# Mutating an antibody Fv against a cystatin domain-containing protein

Target, a cystatin domain-containing protein from Fistulifera solaris: MVGGFSEIEKPEENPMLQGVTEYVQTQLPLQNQRYSFDSKKASELHLRVVQSFQQVVAGMNYRILYAVENTEGKLKGAFKVQVYDRFGDVSVTTWDDEVSVSEVSNILAGQSKLSSTDFKG

Starting heavy (HC) and light (LC) variable domains, each numbered sequentially: VH: QVQLVQSGPEVKKPGASVKVSCKASGYNFLRYYISWVRQAPGQGLEWLGWIQPFQGLTNYAQKFQGRVTMTTDTSTSTASMELRSLRSDDTAVYYCARLNRAFTPEPGRSSSAFLDPWGQGTLVTVSS VL: DIQMTQSPVSLSASVGDRVTITCRASQSIDDRLNWYQQKPGRAPKLLIYYADILYTGGPSRFSGRGSETEFSLTISSLQPEDFATYYCQQYYDLPFTFGQGTKLEIK

Folding the sequences together gives this model.
Amino acid sequence: MVGGFSEIEKPEENPMLQGVTEYVQTQLPLQNQRYSFDSKKASELHLRVVQSFQQVVAGMNYRILYAVENTEGKLKGAFKVQVYDRFGDVSVTTWDDEVSVSEVSNILAGQSKLSSTDFKG
Amino acid sequence: QVQLVQSGPEVKKPGASVKVSCKASGYNFLRYYISWVRQAPGQGLEWLGWIQPFQGLTNYAQKFQGRVTMTTDTSTSTASMELRSLRSDDTAVYYCARLNRAFTPEPGRSSSAFLDPWGQGTLVTVSS
Amino acid sequence: DIQMTQSPVSLSASVGDRVTITCRASQSIDDRLNWYQQKPGRAPKLLIYYADILYTGGPSRFSGRGSETEFSLTISSLQPEDFATYYCQQYYDLPFTFGQGTKLEIK
Repeated sequence: MVGGFSEIEKPEENPMLQGVTEYVQTQLPLQNQRYSFDSKKASELHLRVVQSFQQVVAGMNYRILYAVENTEGKLKGAFKVQVYDRFGDVSVTTWDDEVSVSEVSNILAGQSKLSSTDFKG
Repeated sequence: QVQLVQSGPEVKKPGASVKVSCKASGYNFLRYYISWVRQAPGQGLEWLGWIQPFQGLTNYAQKFQGRVTMTTDTSTSTASMELRSLRSDDTAVYYCARLNRAFTPEPGRSSSAFLDPWGQGTLVTVSS
Repeated sequence: DIQMTQSPVSLSASVGDRVTITCRASQSIDDRLNWYQQKPGRAPKLLIYYADILYTGGPSRFSGRGSETEFSLTISSLQPEDFATYYCQQYYDLPFTFGQGTKLEIK
């Protein structure tokens, strides 16, 4: 039986999440229908980790809430992912675009928080 | 340049322990696993395990479980592998290698994982 | 453990020959297969990753193919510097395992 998900403190400073985020950034215009229609415009978007959870498996599962920002840092969207990082063999297992910008803004302001069960498995 | 530089050769008697070190440079040490692989004279490659420097997570091949310990010192970007209760058939060149990755441009394809770069190798000779 | 079986174990060939080395997995590994080249007294060197992608800076005469359980490495026109031992390696599951190696020798 695998362990549960635990929250990552200071996810923006986590080097494993930095590597995962680079991968998700490359896959966003390729795999996510909301962002797949314009690769040039998608390359101008930046992902900010808002909140994340990890689960030790044969590798690591991550549940990540991303803010989508433009080059000026303005919030343009949000989504959740589950990512499996098998020692550098990284894949997105779930995309969930049903996250509002206001929900992310509240979390960034410290007014709310997700739990690990708020993610699609 | 990304480099892994290993400690020098060792000669040990059966029953002793050996510790091989591997100093990394040219990349973010915390972002990548370090694997250890050995090669007995005239033979193929055998994976011993890996360590993740950031969290200290390890995975050892079952053949070495109980005899091997892998550690890192993040302040010096150094990985170490200790092999205990040495036997003559532990004579080999021991390599450290970074578990690297490359992103693919194809949709739905995972990133890849491979060993690059490798250290220069450390000969450990176990003889009475 | 996933066993990786290479064939042939050794091969003699001449400069300019086309050479193919095979690697078979004991179970499906999708395309999680790497090829390494090793010259005597030196560390292995990544040649091909993800079954068919030539690592940056590698010579275009090398190509990989395959999926699931059967993979191959082809050298289209053998050069003097290609005489080495070649290893396949799976990264689908732990422990990572290597093929036994194929030693390519000058005829």

Every structure and binding effect here is a model's prediction, untested by experiment.

## HC Ser111Arg and LC Leu94Phe

With arginine in place of HC Ser111 and phenylalanine in place of LC Leu94, predicted affinity falls sharply from that of the starting sequence, which remains the working design. Ser111 rests against target Tyr23 and hydrogen-bonds to the backbone of target Gly88 and Val90, while Leu94 meets target Phe87. The candidate cannot be placed reliably. Arginine may overfill serine's niche, though either mutation could be responsible.

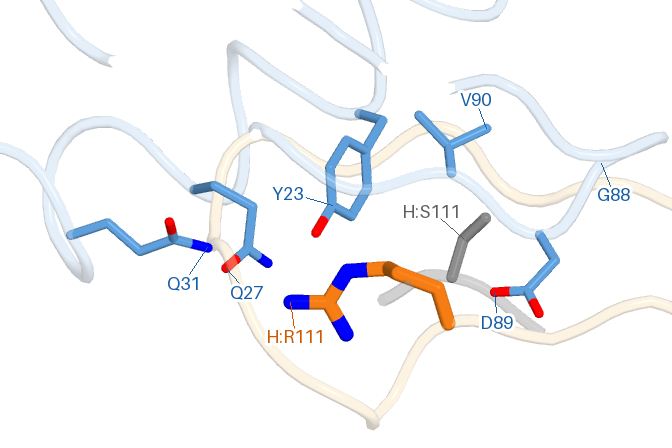
Arginine (orange) in place of HC Ser111 (gray), overlaid on the earlier pose, with target Tyr23, Gly88, Asp89 and Val90 among the blue residues. The close-ups each come from a single predicted structure, whose polar contacts are dashed; the discussion ignores those that don't recur across predictions.

## HC Thr104Asp and LC Arg32Tyr

Consider aspartate in place of HC Thr104 and tyrosine in place of LC Arg32. Predicted affinity is greatly lowered, and the working design stands. Thr104 only grazes target Gln27, whereas Arg32 forms a salt bridge with target Asp89. No dependable pose emerges, but losing that charge pair is a plausible cause.

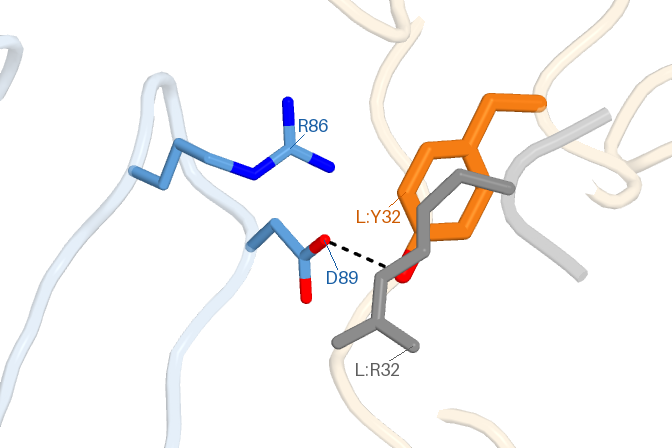
Tyrosine in place of LC Arg32, with target Arg86 and Asp89.

## HC Leu30Tyr and LC Asp93Ile

There is reason to expect that tyrosine in place of HC Leu30 and isoleucine in place of LC Asp93 make binding much weaker, so neither is kept. Leu30 lies against target Pro15, and Asp93 pairs with target Arg86. One mutation adds bulk and the other removes a charge, but the uncertain pose leaves the cause open.

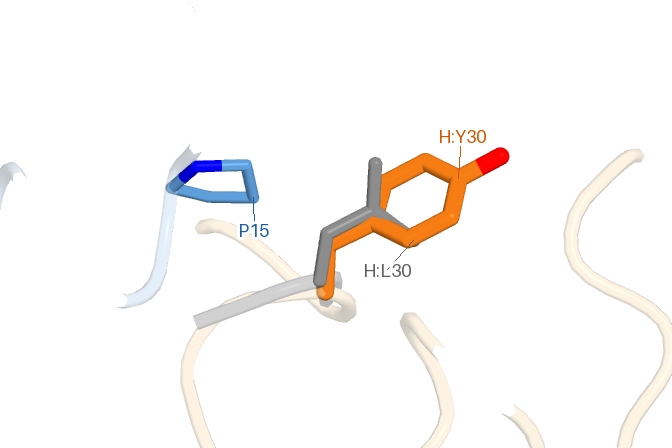
Tyrosine in place of HC Leu30, with target Pro15.

## HC Glu106Val and LC Tyr92Lys

With valine in place of HC Glu106 and lysine in place of LC Tyr92, predicted recognition of the target is better, and this becomes the working design. Valine, like glutamate, only skims target Gln27 and Leu30. Lysine retains tyrosine's backbone hydrogen bond to target Arg86, while LC Phe96 loses contact with target Phe87. These contacts do not explain the gain.

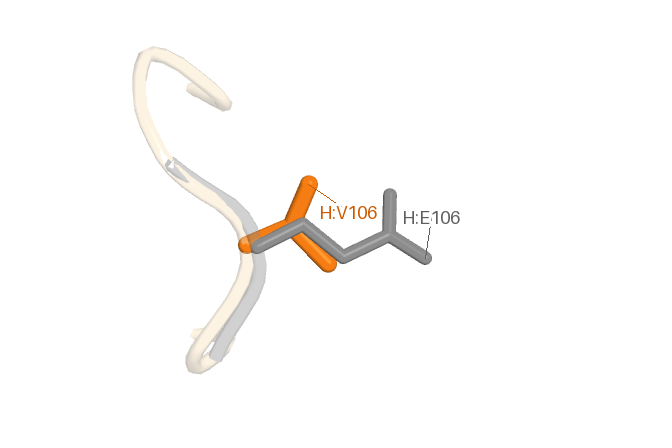
Valine in place of HC Glu106, with no target residue near enough to draw.

## HC Arg101Lys

With lysine in place of HC Arg101, the modelled complex shows impaired binding, so arginine stays. In the current working design it forms a salt bridge with target Asp85, whereas lysine only brushes target Gly19 and Gly88. HC Gln55 gains contacts with target Met16 and Tyr62, apparently without compensating. Equal charge does not ensure equal reach or geometry.

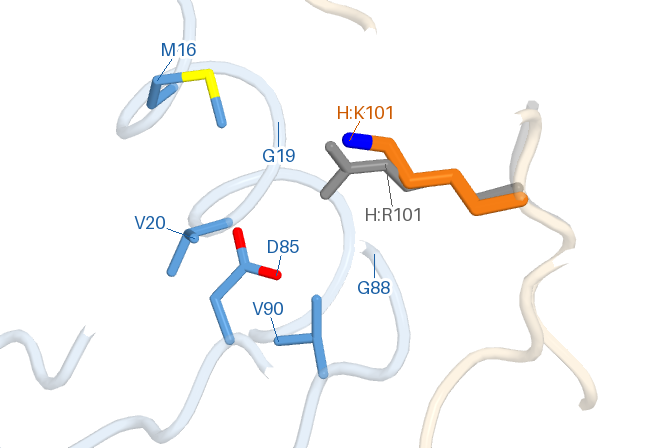
Lysine in place of HC Arg101, with target Gly19, Asp85 and Gly88 among the surrounding residues.

## HC Arg31Gln and HC Ser111Asp

With glutamine in place of HC Arg31 and aspartate in place of HC Ser111, predicted association is strongly disfavored relative to the working design, which is retained. Arg31 touches target Pro15 and Gln18 and forms a salt bridge with target Glu22 that neutral glutamine cannot reproduce. No reliable pose is found. Both Ser111 replacements accompany large losses, suggesting a need for its small hydroxyl side chain, though neither is tested alone.

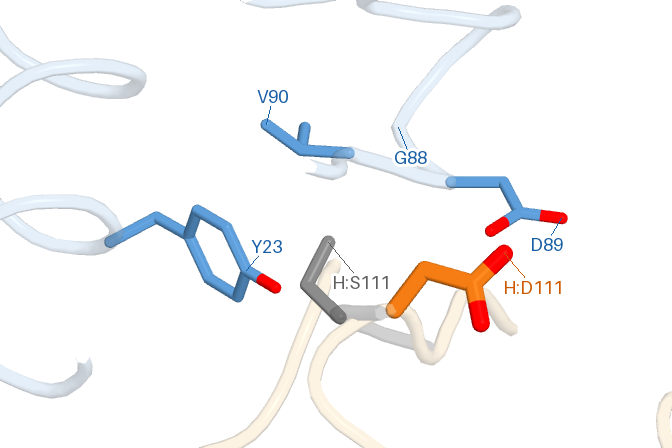
Aspartate in place of HC Ser111, overlaid on the earlier pose, with target Tyr23, Gly88, Asp89 and Val90.

## HC Leu57Met and LC Tyr91Arg

With methionine in place of HC Leu57 and arginine in place of LC Tyr91, predicted affinity increases, and both join the working design. Methionine settles against target Met60, which leucine hardly reaches. Arginine turns tyrosine's simple contact with target Asp89 into a salt bridge. Either gain could outweigh the contacts that HC Tyr33 and HC Leu99 lose with target Phe87.

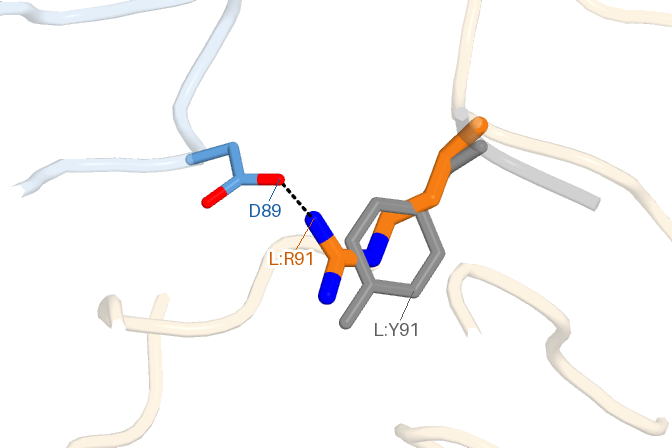
Arginine in place of LC Tyr91, with target Asp89.

## HC Ser110Val and LC Arg91Pro

Consider valine in place of HC Ser110 and proline in place of LC Arg91. Computed affinity is far lower, and both are discarded. Ser110 hydrogen-bonds to target Asp89 and touches target Ser91, while Arg91 supplies the new salt bridge. Neither replacement keeps a stable contact, and backbone bonds from HC Gly108 and HC Arg109 also disappear. Removing two polar partners of one carboxylate is probably costly.

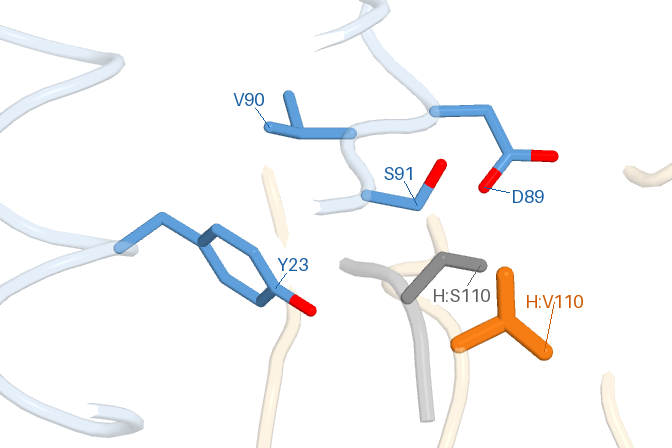
Valine in place of HC Ser110, with target Tyr23, Asp89, Val90 and Ser91.

## LC Asp93Trp

Tryptophan in place of LC Asp93 is expected to make binding neither stronger nor weaker, and the working design keeps aspartate. The salt bridge with target Arg86 gives way to a glancing contact. That bridge therefore seems dispensable, perhaps because water competes for its charges, and its loss is an unconvincing explanation for the earlier isoleucine candidate's decline.

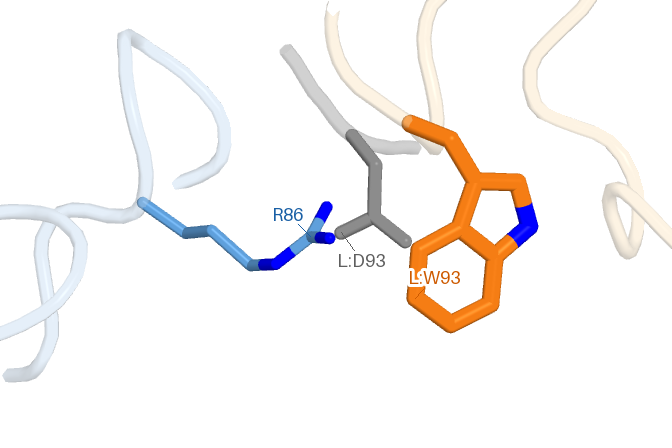
Tryptophan in place of LC Asp93, with target Arg86.

## HC Arg109Tyr

With tyrosine in place of HC Arg109, predicted recognition is poorer, so arginine is retained. Both residues hydrogen-bond to target Tyr23 through their backbone, but neighboring HC Gly108 loses its bond to target Gln27. The side chain may matter indirectly, by influencing the shape of the CDR-H3 loop.

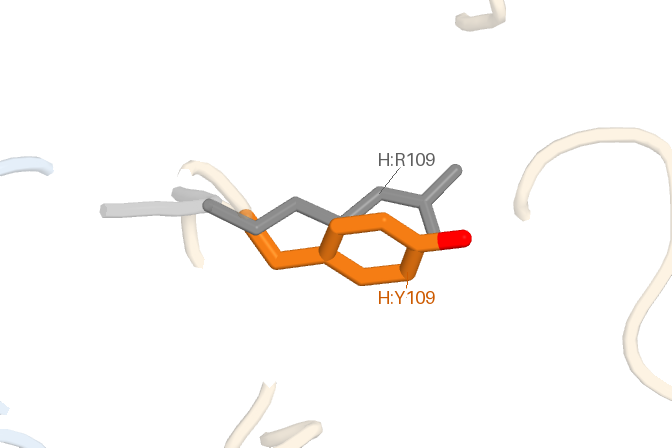
Tyrosine in place of HC Arg109, with no target residue within drawing range.

## HC Ala113Ile

With isoleucine in place of HC Ala113, the modelled complex shows improved binding and becomes the working design. Alanine here touches only target Gly88, while isoleucine also reaches target Asp89. HC Tyr33 regains target Phe87, and the HC Val106 backbone bonds to target Gln27, although HC Ser110 fits less closely against target Asp89. The larger branched side chain probably fills spare room beside this target loop.

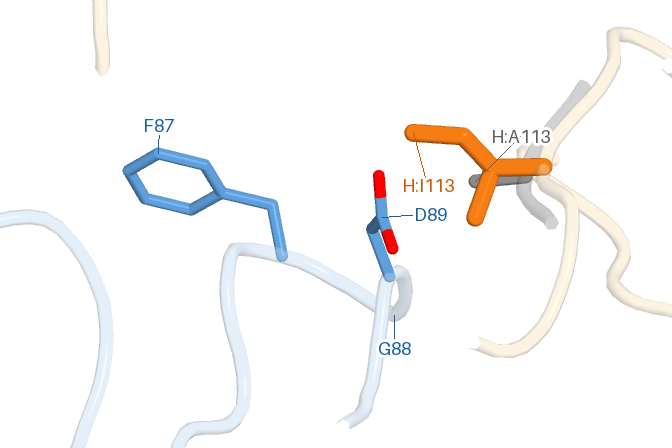
Isoleucine in place of HC Ala113, with target Phe87, Gly88 and Asp89.

## HC Phe54Leu and HC Arg109Ala

With leucine in place of HC Phe54 and alanine in place of HC Arg109, predicted association is heavily disfavored, and the working design is unchanged. Phenylalanine spans target Asn14, Pro15 and Met16, but leucine misses Asn14. Alanine preserves the backbone bond to target Tyr23, and HC Tyr33 picks up target Met16. These modest shifts hardly account for so large a drop.

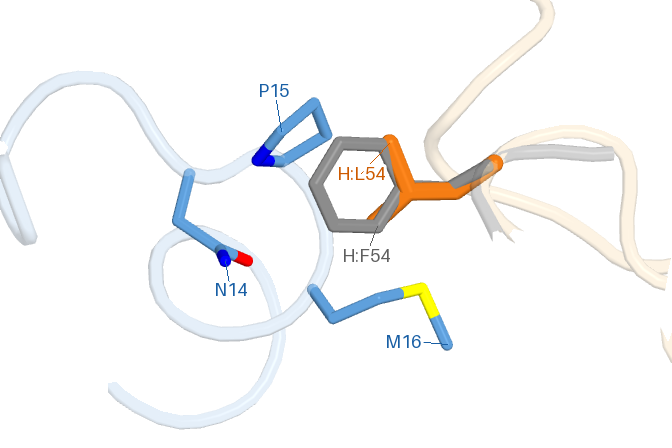
Leucine in place of HC Phe54, with target Asn14, Pro15 and Met16.

## HC Arg109Pro and LC Arg91Ala

With proline in place of HC Arg109 and alanine in place of LC Arg91, predicted affinity decreases steeply, so both arginines stay. Proline, which lacks a backbone amide hydrogen, loses the bond to target Tyr23, and both CDR-H3 backbone bonds to target Gln27 vanish. Alanine trades the salt bridge with target Asp89 for a backbone bond to target Arg86, and LC Arg32 now sits near that like-charged residue. Both mutations may contribute.

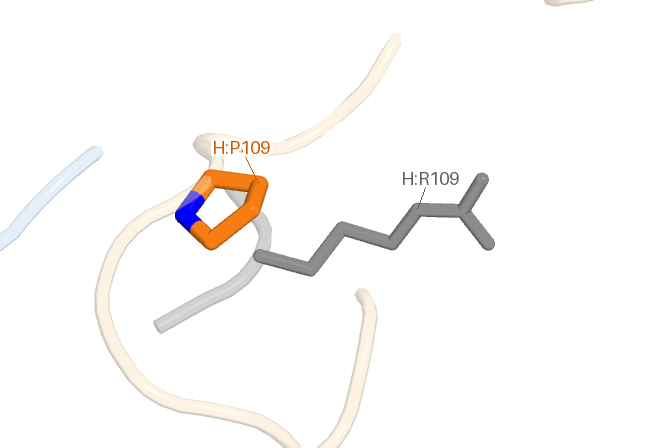
Proline in place of HC Arg109, with no target residue close enough to show.

## HC Leu30Thr and HC Tyr32Phe

Consider threonine in place of HC Leu30 and phenylalanine in place of HC Tyr32. Predicted affinity is essentially neither raised nor lowered, and the pair is not adopted. Threonine keeps leucine's contact with target Pro15, and HC Arg31 gains a hydrogen bond to that proline's backbone. Phenylalanine just grazes target Met16, where tyrosine has no lasting contact. Both positions seem to tolerate modest changes.

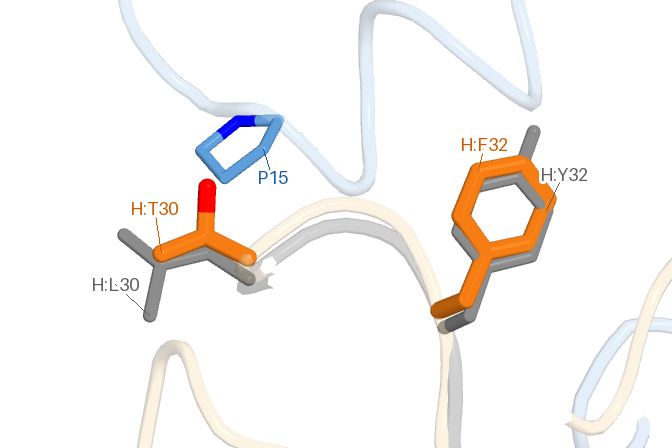
Threonine in place of HC Leu30 and phenylalanine in place of HC Tyr32, with target Pro15.

## HC Arg101Asp and LC Arg91Lys

There is reason to expect that aspartate in place of HC Arg101 and lysine in place of LC Arg91 weaken binding, so neither is carried forward. Arg101 by now only brushes target Gly19 and Gly88, and aspartate only Gly88. Lysine loses the salt bridge with target Asp89 and merely skims target Arg86, while HC Val106 loses its bond to target Gln27. Lysine may lack the necessary reach, although the charge reversal at HC 101 could also matter.

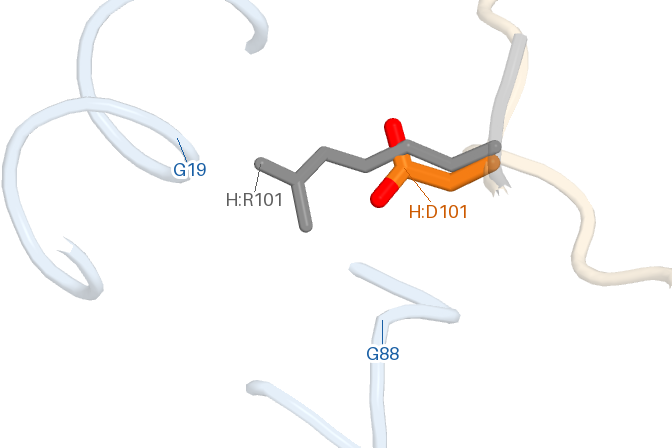
Aspartate in place of HC Arg101, with target Gly19 and Gly88.

## LC Arg91Glu

With glutamate in place of LC Arg91, predicted recognition is far poorer, and arginine remains. No trustworthy pose is obtained. The mutation would put a carboxylate where target Asp89 had a positive partner, making repulsion a likely cause. Tested alone, it shows how sensitive this position is.

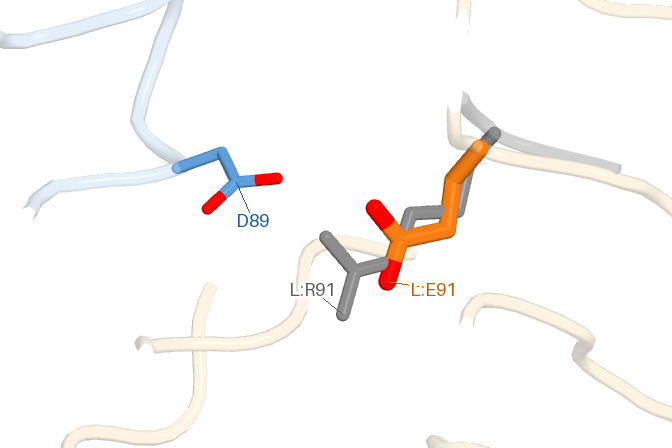
Glutamate in place of LC Arg91, overlaid on the earlier pose, with target Asp89.

## HC Phe54Tyr and LC Lys92Tyr

With tyrosine in place of both HC Phe54 and LC Lys92, the modelled complex shows impaired binding, and the working design stands. Tyr54 still covers target Asn14, Pro15 and Met16, and Tyr92 keeps the backbone bond to target Arg86. HC Val106 loses its bond to target Gln27, but the contacts do not reveal which mutation is responsible.

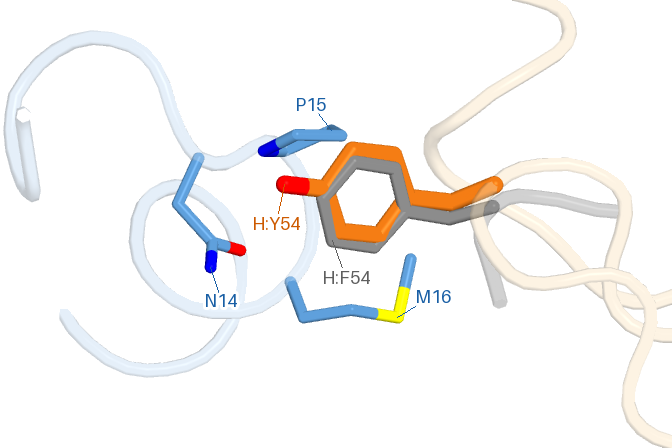
Tyrosine in place of HC Phe54, with target Asn14, Pro15 and Met16.

## What the target wants from a binder

The best design carries HC Met57, Val106 and Ile113 with LC Arg91 and Lys92. It is predicted to bind far better than the start, with a confidently modelled interface.

Final sequence: VH: QVQLVQSGPEVKKPGASVKVSCKASGYNFLRYYISWVRQAPGQGLEWLGWIQPFQGMTNYAQKFQGRVTMTTDTSTSTASMELRSLRSDDTAVYYCARLNRAFTPVPGRSSSIFLDPWGQGTLVTVSS VL: DIQMTQSPVSLSASVGDRVTITCRASQSIDDRLNWYQQKPGRAPKLLIYYADILYTGGPSRFSGRGSETEFSLTISSLQPEDFATYYCQQRKDLPFTFGQGTKLEIK

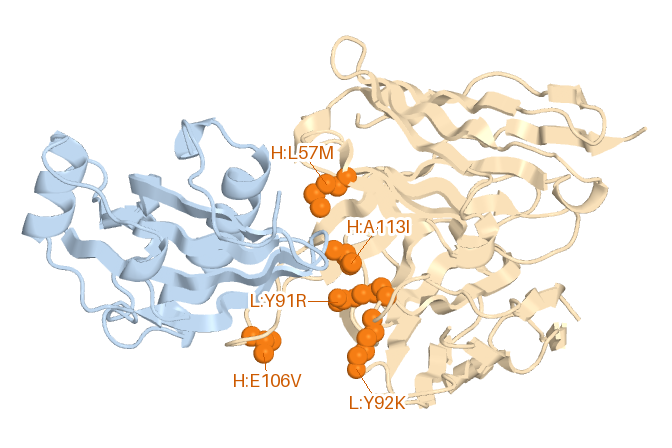
The final complex, with the target pale blue, the binder pale orange and mutated side chains as orange spheres.

The predictions favor surrounding target Asp89 with arginines at LC 32 and 91 and a serine hydroxyl at HC 110. Beside it, they favor hydrophobic bulk at HC 113, the only improvement isolated to one mutation, and a small serine at HC 111 that bonds to the target backbone. HC Tyr33, HC Trp50 and LC Leu94 provide aromatic and aliphatic surfaces for target Phe87.

Along the target's helical face, the favored design keeps HC Phe54 over Pro15 and Met16, HC Arg31 paired with Glu22, and HC Phe103 against Tyr23. CDR-H3 backbone bonds reach target Tyr23 and Gln27, and arginine fares best among the residues tried at HC 101 and 109.

The predictions argue against negative charge at LC 91 and, less directly, against large or charged residues at HC 111 and changes that loosen the CDR-H3 backbone bonds. LC 93 and HC 30 and 32 allow some variation, though none tried there improves predicted binding.